The target was a DUF5983 family protein from Enterobacteriaceae.

Target sequence: MTCRFITPMLKCSLEHITKKDNDLLAMLCQSECESEWIYESEFGYIIDVDAVRYPVLMLKKHGLSREARWLIQYAIKQANISMIHVTQWGDRQEGIPTFDW

Starting antibody Fv, numbered sequentially along each chain: VH: EVQLVQSGAEVKKPGESLKISCKGSGYSFTSYYIGWVRQMPGEGLEWLGIIYPADGQTKYSPSFQGQVTISVDKSINTAYLHWSSLKASDTAMYFCARYDTSYSRGGYEPKGFDPWGQGTLVTVSS VL: EIQMTQSPSTLSASVGDRVTITCRASQSVVFYLAWYQQKPGKAPKLLIYKASNLESGVPSRFSASGSGTEFTLTISGLQPDDFATYYCQQDMLLPFAFGQGTKVEIK

In silico complex, binder last:
Amino acid sequence: MTCRFITPMLKCSLEHITKKDNDLLAMLCQSECESEWIYESEFGYIIDVDAVRYPVLMLKKHGLSREARWLIQYAIKQANISMIHVTQWGDRQEGIPTFDW
Amino acid sequence: EVQLVQSGAEVKKPGESLKISCKGSGYSFTSYYIGWVRQMPGEGLEWLGIIYPADGQTKYSPSFQGQVTISVDKSINTAYLHWSSLKASDTAMYFCARYDTSYSRGGYEPKGFDPWGQGTLVTVSS
Amino acid sequence: EIQMTQSPSTLSASVGDRVTITCRASQSVVFYLAWYQQKPGKAPKLLIYKASNLESGVPSRFSASGSGTEFTLTISGLQPDDFATYYCQQDMLLPFAFGQGTKVEIK
């Protein structure tokens, strides 16, 4: 079987976001507008950065931390990813800050 | 019929090792998480940890990290809860349960713990 | 960790009564809340998943609602089979957490 239209995803530890970020993402997953690109998943969240034109700016307007926004921006620019899955099943990424909560 | 069948009751002394089992049948064992839950005499339910049998990845409650080990043997559809050195405070009923993290057209749909094993009573006394 | 608190701890009721059990989370669990029934000496039984979904085979007198931090389980027209202990459980984030339980007793 050959699959087409494969998009890259970064799966990483939920420890890379703050507790406040977690509370915000949980709220956004239930919002009328943002639930189209931010989803709940098993023990975490998926963000579809290709679904909106200015994903990092939109998250800044909602108050997502600088550290979480940097992670997303870094993944877009360095790894050309289209989705980010931050989850308790995810591995820690070397060189990316973690938060204890 | 989807079933989880646990090993029988155990009476042990402090310091002894113990491994209790939870055998799944009637479903694809590697496609569902198995969780372990403790209930001390006369008390409520406490979550111990969870394992994904396909790859053996585990997460433990911080209260139990390092005190018990959760494992699986996929070849016989069996999960285990293991103590290397039992304490009297380990006296309790222990349940295994299957946890489903399915997805549907409505998105992510975890369906709770179902079914549960019948429980294994572990008694640790001098 | 997310703490789950149930109220009341014990509830006395008669057959036919309408009873309501409340579960409160220390932080939002969105809709990721399940309810279980347990009778003495038996394993828990799933009643409700994802806050309001009735598990197959569970009587329609059971219903549940809530989101975020506050959830309720309601039994309309209590039956003899319903005298048991009820637990809520959050399954949004690990570690999972159960409420302390609500025992429903015959009056």

All structures and binding effects described here were computed, not measured.

## Mutant 1: CDR-H3

VH Tyr99Thr + Tyr108Asn replaced a ring that grazed target Phe43 and another that rested on target Glu40, Ser41 and Glu42. With this pair, predicted binding weakened sharply. No reliable pose emerged, perhaps because small polar side chains left too much surface uncovered.

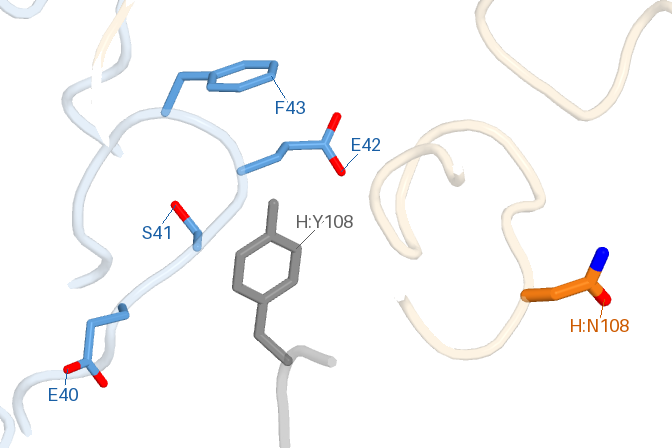
VH Tyr108Asn overlaid on the earlier pose near target Glu40 to Phe43, with old side chains gray, new ones orange and target residues blue. Each close-up shows one of several predicted models, with close polar atoms joined by dashes; a bond that most other predictions lack is treated as absent in the text.

## Mutant 2: CDR-H3

VH Glu109Leu + Lys111Arg changed residues with no lasting target contact. The verdict was improved predicted binding, and this became the running best. Neither new side chain engaged the target steadily, but VH Tyr108 traded packing on target Glu40 for a backbone hydrogen bond, and VL Tyr32 gained a hydrogen bond to target Tyr45. Removing a negative charge from a loop facing glutamates may have helped.

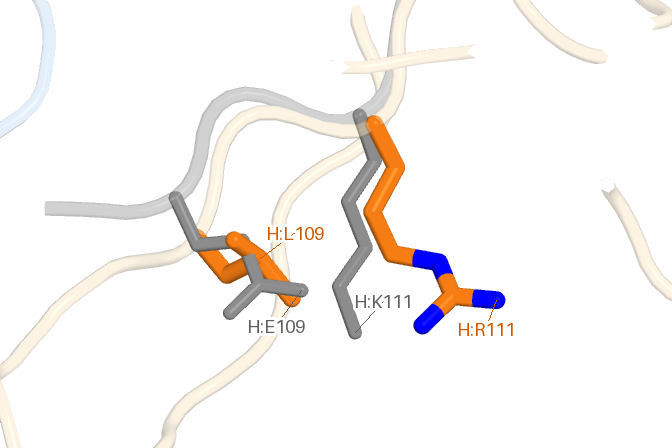
VH Glu109Leu + Lys111Arg, with the old binder overlaid on the new pose.

## Mutant 3: CDR-L1 and CDR-L3

In VL Ser28Ala + Leu94Tyr, the serine's backbone had bonded to target Lys19. The leucine had packed against target Phe43 and Trp89, its backbone bonded to Gln88. When the pair was modeled, the complex was severely destabilized. The pose became uncertain; a hydroxyl might sit poorly among those aromatic rings.

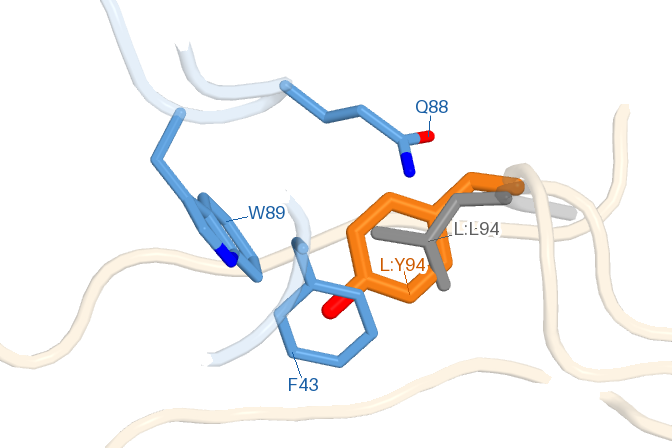
VL Leu94Tyr overlaid on the earlier pose near target Phe43, Gln88 and Trp89.

## Mutant 4: CDR-L3

VL Leu94Tyr + Phe96Leu altered two residues lying against target Phe43. Predicted binding moved steeply downward, leaving no dependable pose. Two failures cast suspicion on VL Tyr94, though losing the VL Phe96 ring could also have mattered.

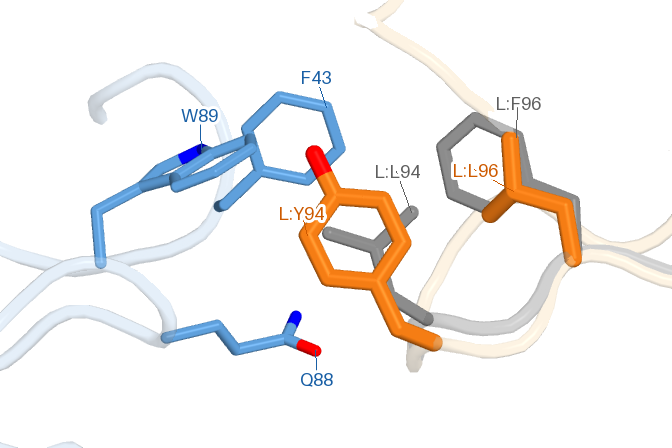
VL Leu94Tyr + Phe96Leu overlaid on the earlier pose near target Phe43, Gln88 and Trp89.

## Mutant 5: CDR-H3

VH Tyr99Ala + Pro110Glu replaced residues packed on target Phe43 and Glu40, respectively. The pair was strongly unfavorable for predicted binding. The Fv could not be placed convincingly. Alanine probably left a gap, while the new glutamate risked repelling the target's.

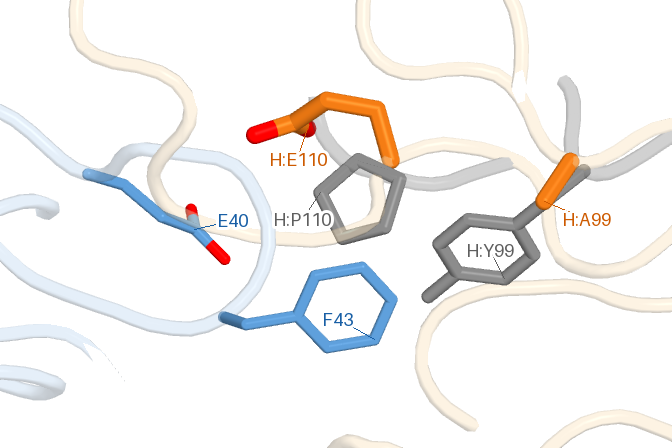
VH Tyr99Ala + Pro110Glu overlaid on the earlier pose near target Glu40 and Phe43.

## Mutant 6: CDR-L1 and CDR-L3

VL Tyr32Asn + Leu94Phe changed the leucine beside target Phe43 and Trp89, and a tyrosine that touched target Ala26 and hydrogen-bonded to Glu40 and Tyr45. With these replacements, modeled binding fell drastically. No trustworthy pose remained; asparagine was probably too short to preserve the tyrosine's bonds.

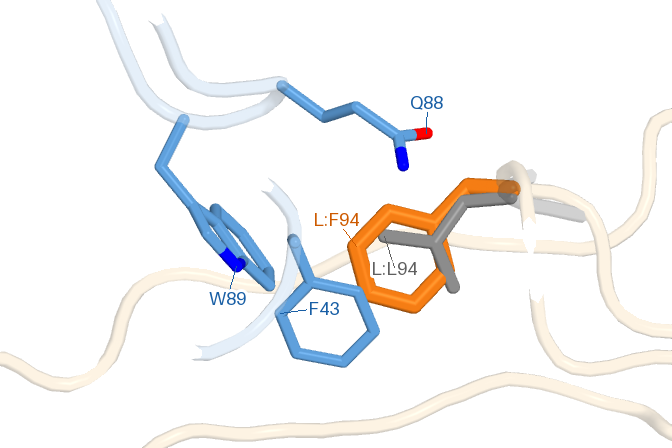
VL Leu94Phe overlaid on the earlier pose near target Phe43, Gln88 and Trp89.

## Mutant 7: CDR-H2 and CDR-L3

In VH Gln57Glu + VL Met92Trp, the glutamine had leaned on target Trp89, and the methionine's backbone had bonded to target Gln88. The verdict was greatly reduced predicted binding. The pose was unresolved, possibly because the bulky indole did not fit.

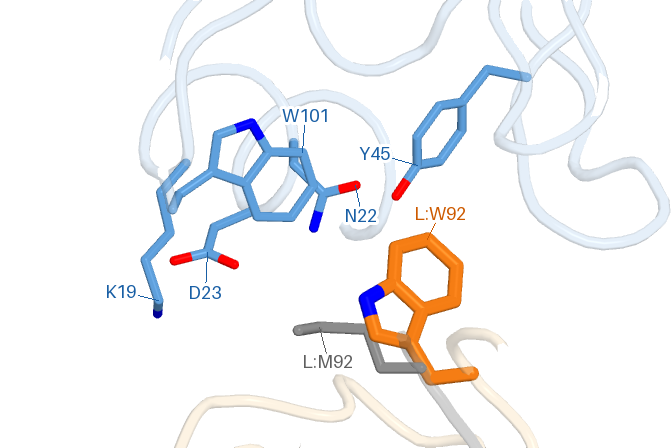
VL Met92Trp near target Lys19, Asn22, Asp23, Tyr45 and Trp101.

## Mutant 8: CDR-H2 and CDR-L1

VH Lys59Gln + VL Phe31Leu removed a lysine that lay along target Trp89 and bonded to the Gln88 backbone, and a ring covering target Ala26, Met27 and Gln30. When this was modeled, the complex was badly destabilized. Without a credible pose, either loss could have been responsible.

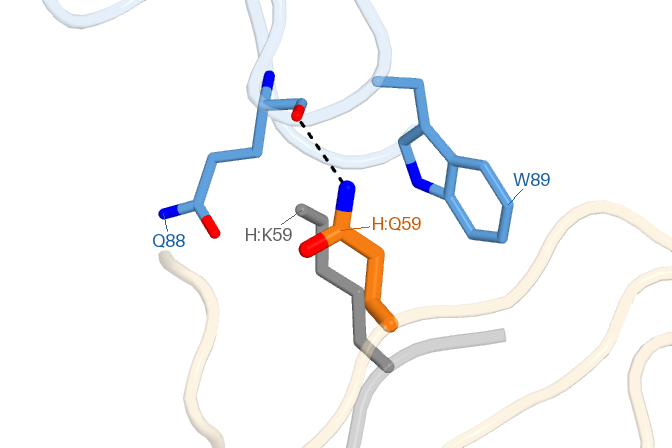
VH Lys59Gln near target Gln88 and Trp89.

## Mutant 9: CDR-H2 and CDR-H3

VH Gln57Glu + Gly106Tyr changed the glutamine on target Trp89 and a glycine bonded, backbone to backbone, with target Glu40. The direction of predicted binding was downward. VH Glu57 kept its packing and VH Tyr33 gained a bond to target Glu42, but VH Tyr106 found no steady partner, and contacts from VH 106, 108 and 110 to target Glu40 disappeared. The loop may have needed glycine's conformational freedom.

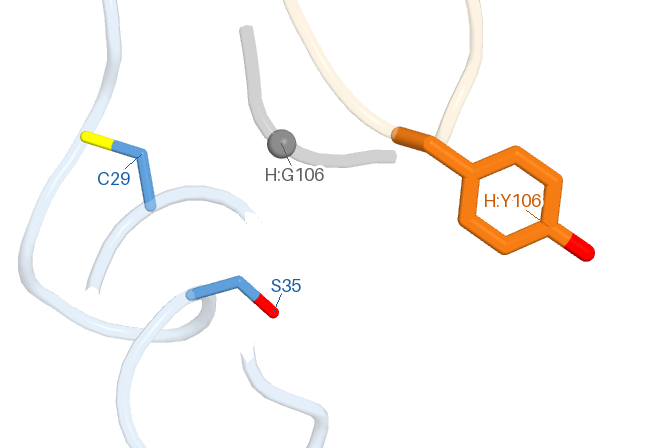
VH Gly106Tyr near target Cys29 and Ser35.

## Mutant 10: CDR-H2 and CDR-H3

VH Lys59Glu + Thr101Ile replaced the lysine at target Gln88 and Trp89 and a threonine touching target Glu42. The pair was highly unfavorable for modeled binding and gave no convincing pose. Glutamate could not have donated the lysine's hydrogen bond, and isoleucine offered the target's carboxylate no polar partner.

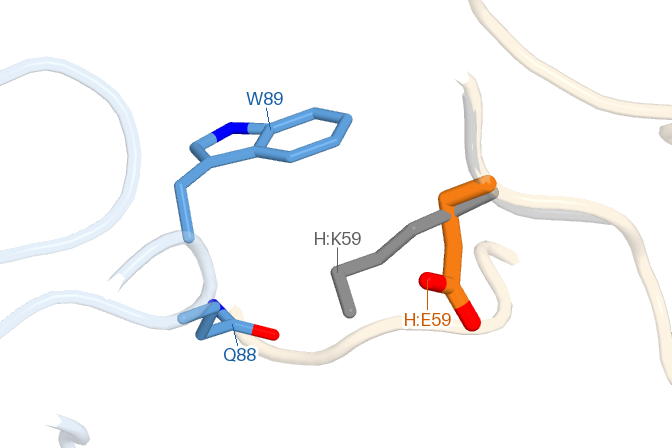
VH Lys59Glu overlaid on the earlier pose near target Gln88 and Trp89.

## Mutant 11: CDR-L1 and CDR-L3

In VL Gln27Leu + Leu93Tyr, both original residues had met target Trp101, the glutamine bonding to its backbone and the leucine packing against it. With this pair, predicted binding weakened greatly. The pose was unreliable; a lost polar contact or crowding could have explained it.

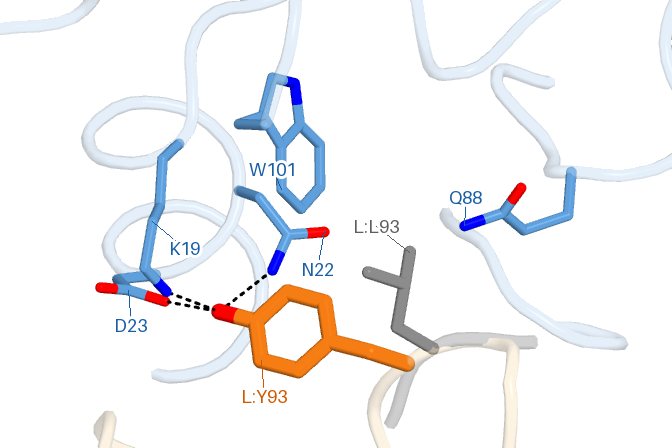
VL Leu93Tyr near target Lys19, Asn22, Asp23, Gln88 and Trp101.

## Mutant 12: CDR-L3

VL Met92Tyr + Leu94Phe changed residues whose backbones bonded to target Gln88, the leucine also touching Phe43 and Trp89. The verdict was improved predicted binding, making this the running best. Both backbone bonds survived. VL Tyr92 hydrogen-bonded to side-chain and backbone atoms of target Asn22 and Asp23, while VL Phe94 packed against target Phe43, Gln88 and Trp89.

A hydroxyl plausibly suited the polar helix, and a plain ring the aromatic patch, although neither replacement was tested alone. The tolerance of VL Phe94 here pointed to VL Tyr32Asn as mutant 6's likelier problem.

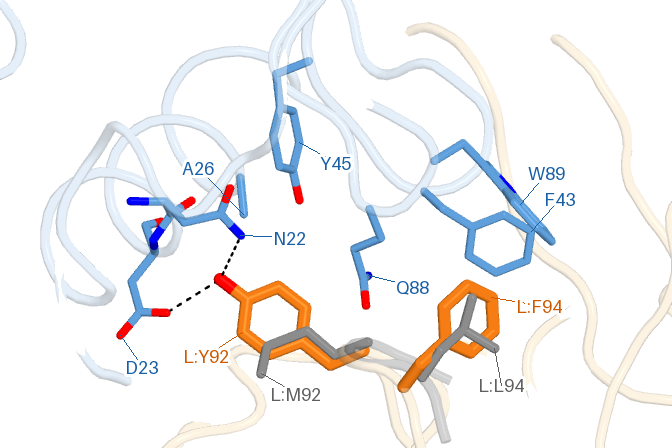
VL Met92Tyr + Leu94Phe near target Asn22, Asp23, Phe43, Gln88 and Trp89.

## Mutant 13: CDR-L1 and CDR-L3

VL Tyr32Leu + Tyr92Leu removed the tyrosines bonded to target Glu40 and Tyr45, and to Asn22 and Asp23, respectively. When this was modeled, the complex was profoundly destabilized. No firm pose emerged, presumably because leucine could not reproduce those side-chain hydrogen bonds.

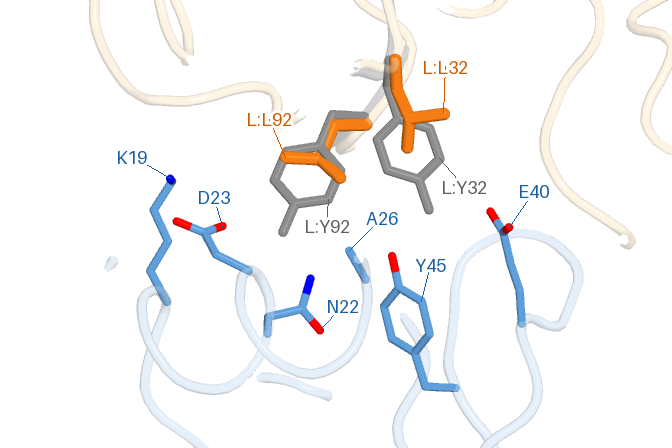
VL Tyr32Leu + Tyr92Leu overlaid on the earlier pose near target Asn22, Asp23, Glu40 and Tyr45.

## Mutant 14: CDR-H2 and CDR-L3

VH Lys59Ser + VL Leu93Asn replaced the lysine at target Gln88 and Trp89 and the leucine against target Lys19 and Trp101. Predicted binding went far downward, and the placement became doubtful. Both replacements probably sacrificed nonpolar packing. Every substitute for VH Lys59 had now fared badly, though always alongside another change.

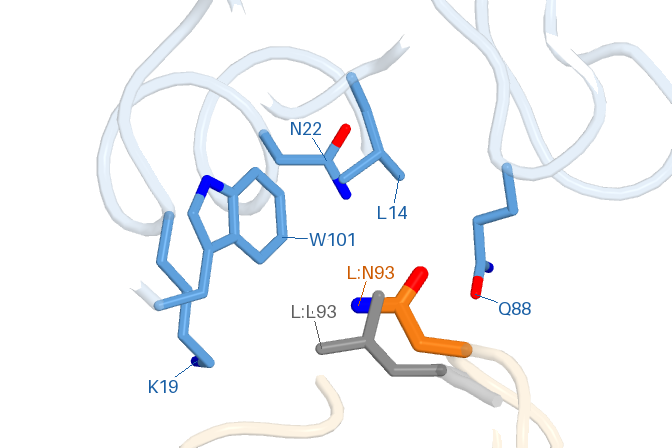
VL Leu93Asn overlaid on the earlier pose near target Lys19, Gln88 and Trp101.

## Mutant 15: CDR-H3

VH Tyr108Arg + Pro110Arg replaced the ring on target Glu40, Ser41 and Glu42 and a proline that now only brushed Glu40. The pair was favorable for predicted binding and became the running best. VH Arg108 merely grazed target Gln30, and VH Arg110 had no steady partner. However, VH Thr101 now bonded to target Glu42 and VH Leu109 packed on Glu40, while VH Tyr33 lost its bond to target Trp89.

The benefit was probably indirect, from loop rearrangement or added positive charge near the acidic surface. Evidently neither original side chain was indispensable.

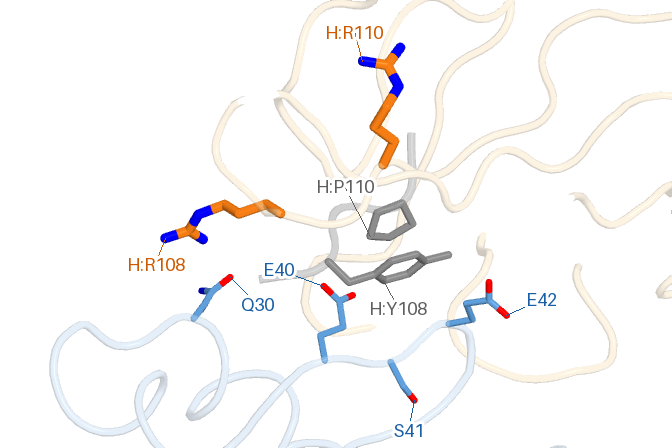
VH Tyr108Arg + Pro110Arg near target Gln30, Glu40, Ser41 and Glu42.

## Mutant 16: CDR-L1

In VL Val30Tyr + Phe31Thr, the valine had nestled against target Asp23, Ala26 and Met27, and the phenylalanine against Ala26 and Gln30. With these replacements, predicted binding dropped steeply. No clear pose survived; tyrosine may have crowded the helix while threonine covered too little of it.

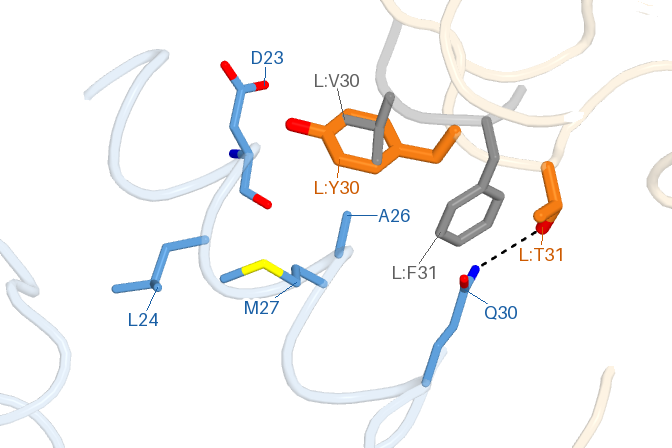
VL Val30Tyr + Phe31Thr near target Asp23, Ala26, Met27 and Gln30.

## Mutant 17: CDR-H2 and CDR-L1

VH Gln57Lys + VL Val30Ile changed the glutamine on target Trp89 and that same valine. The verdict was reduced predicted binding. VH Lys57 still touched target Trp89, but VL Ile30 retained only target Asp23. VL Tyr92 and Leu93 gained contacts, whereas VH Tyr33 and Thr101 lost their bonds to target Glu42. Even one extra carbon at VL 30 may have shifted the fit.

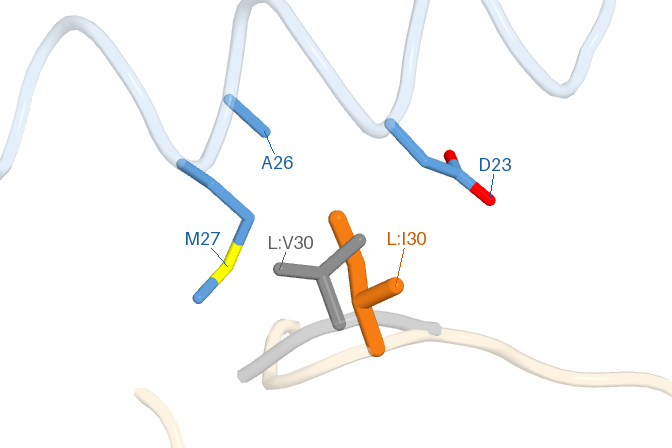
VL Val30Ile near target Asp23, Ala26 and Met27.

## Mutant 18: CDR-H2 and CDR-H3

VH Thr58Ala + Tyr99Thr replaced a threonine skimming target Trp89 and the tyrosine against target Phe43. When this was modeled, the complex was destabilized. VH Ala58 had no steady contact, and VH Thr99 scarcely reached target Phe43. Packing appeared elsewhere, but VH Thr101 and Arg111 lost bonds to target Glu42 and Ser41, respectively. The ring had probably helped position the loop, consistent with mutants 1 and 5.

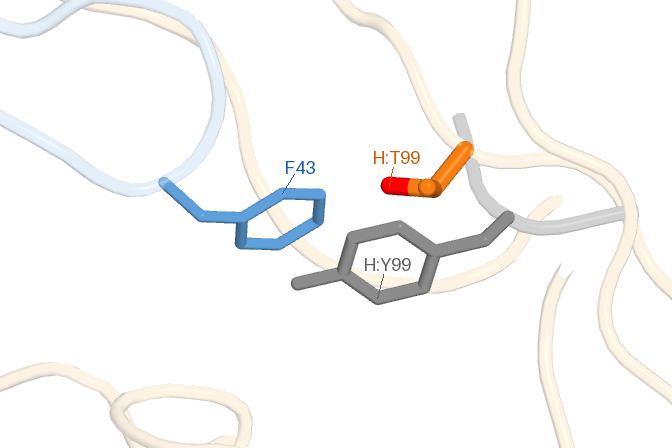
VH Tyr99Thr near target Phe43.

## What the predictions favored

Mutant 15 was the overall best, with a confidently modeled interface and far better predicted binding than the start. It carried VH Tyr108Arg + Glu109Leu + Pro110Arg + Lys111Arg and VL Met92Tyr + Leu94Phe.

Final sequence: VH: EVQLVQSGAEVKKPGESLKISCKGSGYSFTSYYIGWVRQMPGEGLEWLGIIYPADGQTKYSPSFQGQVTISVDKSINTAYLHWSSLKASDTAMYFCARYDTSYSRGGRLRRGFDPWGQGTLVTVSS VL: EIQMTQSPSTLSASVGDRVTITCRASQSVVFYLAWYQQKPGKAPKLLIYKASNLESGVPSRFSASGSGTEFTLTISGLQPDDFATYYCQQDYLFPFAFGQGTKVEIK

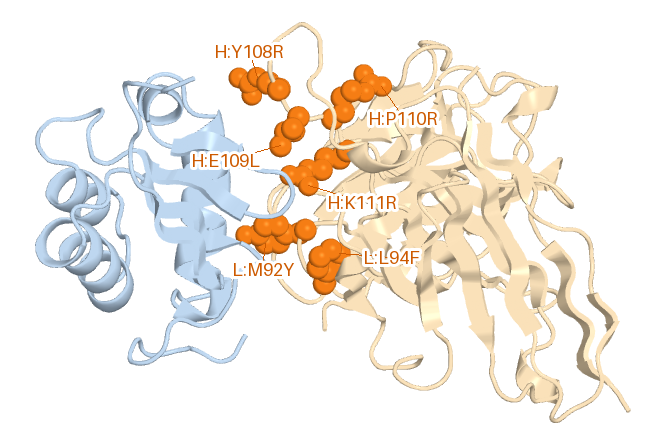
The final complex, target pale blue and binder pale orange, with side chains differing from the start shown as orange spheres.

The predictions favored aromatic cover for target Phe43 and Trp89, supplied by VH Tyr33 and Tyr99 and VL Phe94 and Phe96, with VH Lys59 reaching along Trp89 to the target's Gln88 backbone. Target Glu40 and Glu42 suited positive charges and hydroxyls: VH Arg111 and VL Lys50 formed salt bridges with Glu40, while VL Tyr32, VH Tyr33 and VH Thr101 supplied hydrogen bonds to this acidic pair. The target's helix suited tyrosine at VL 92, compact valine at VL 30 and a ring at VL 31, while leucine at VL 93 covered target Lys19 and Trp101.

Although replacements always came in pairs, the predictions argued against shrinking those rings, replacing VH Lys59 or Gly106, adding acid near target Glu40, enlarging VL Val30, or putting tyrosine at VL 94.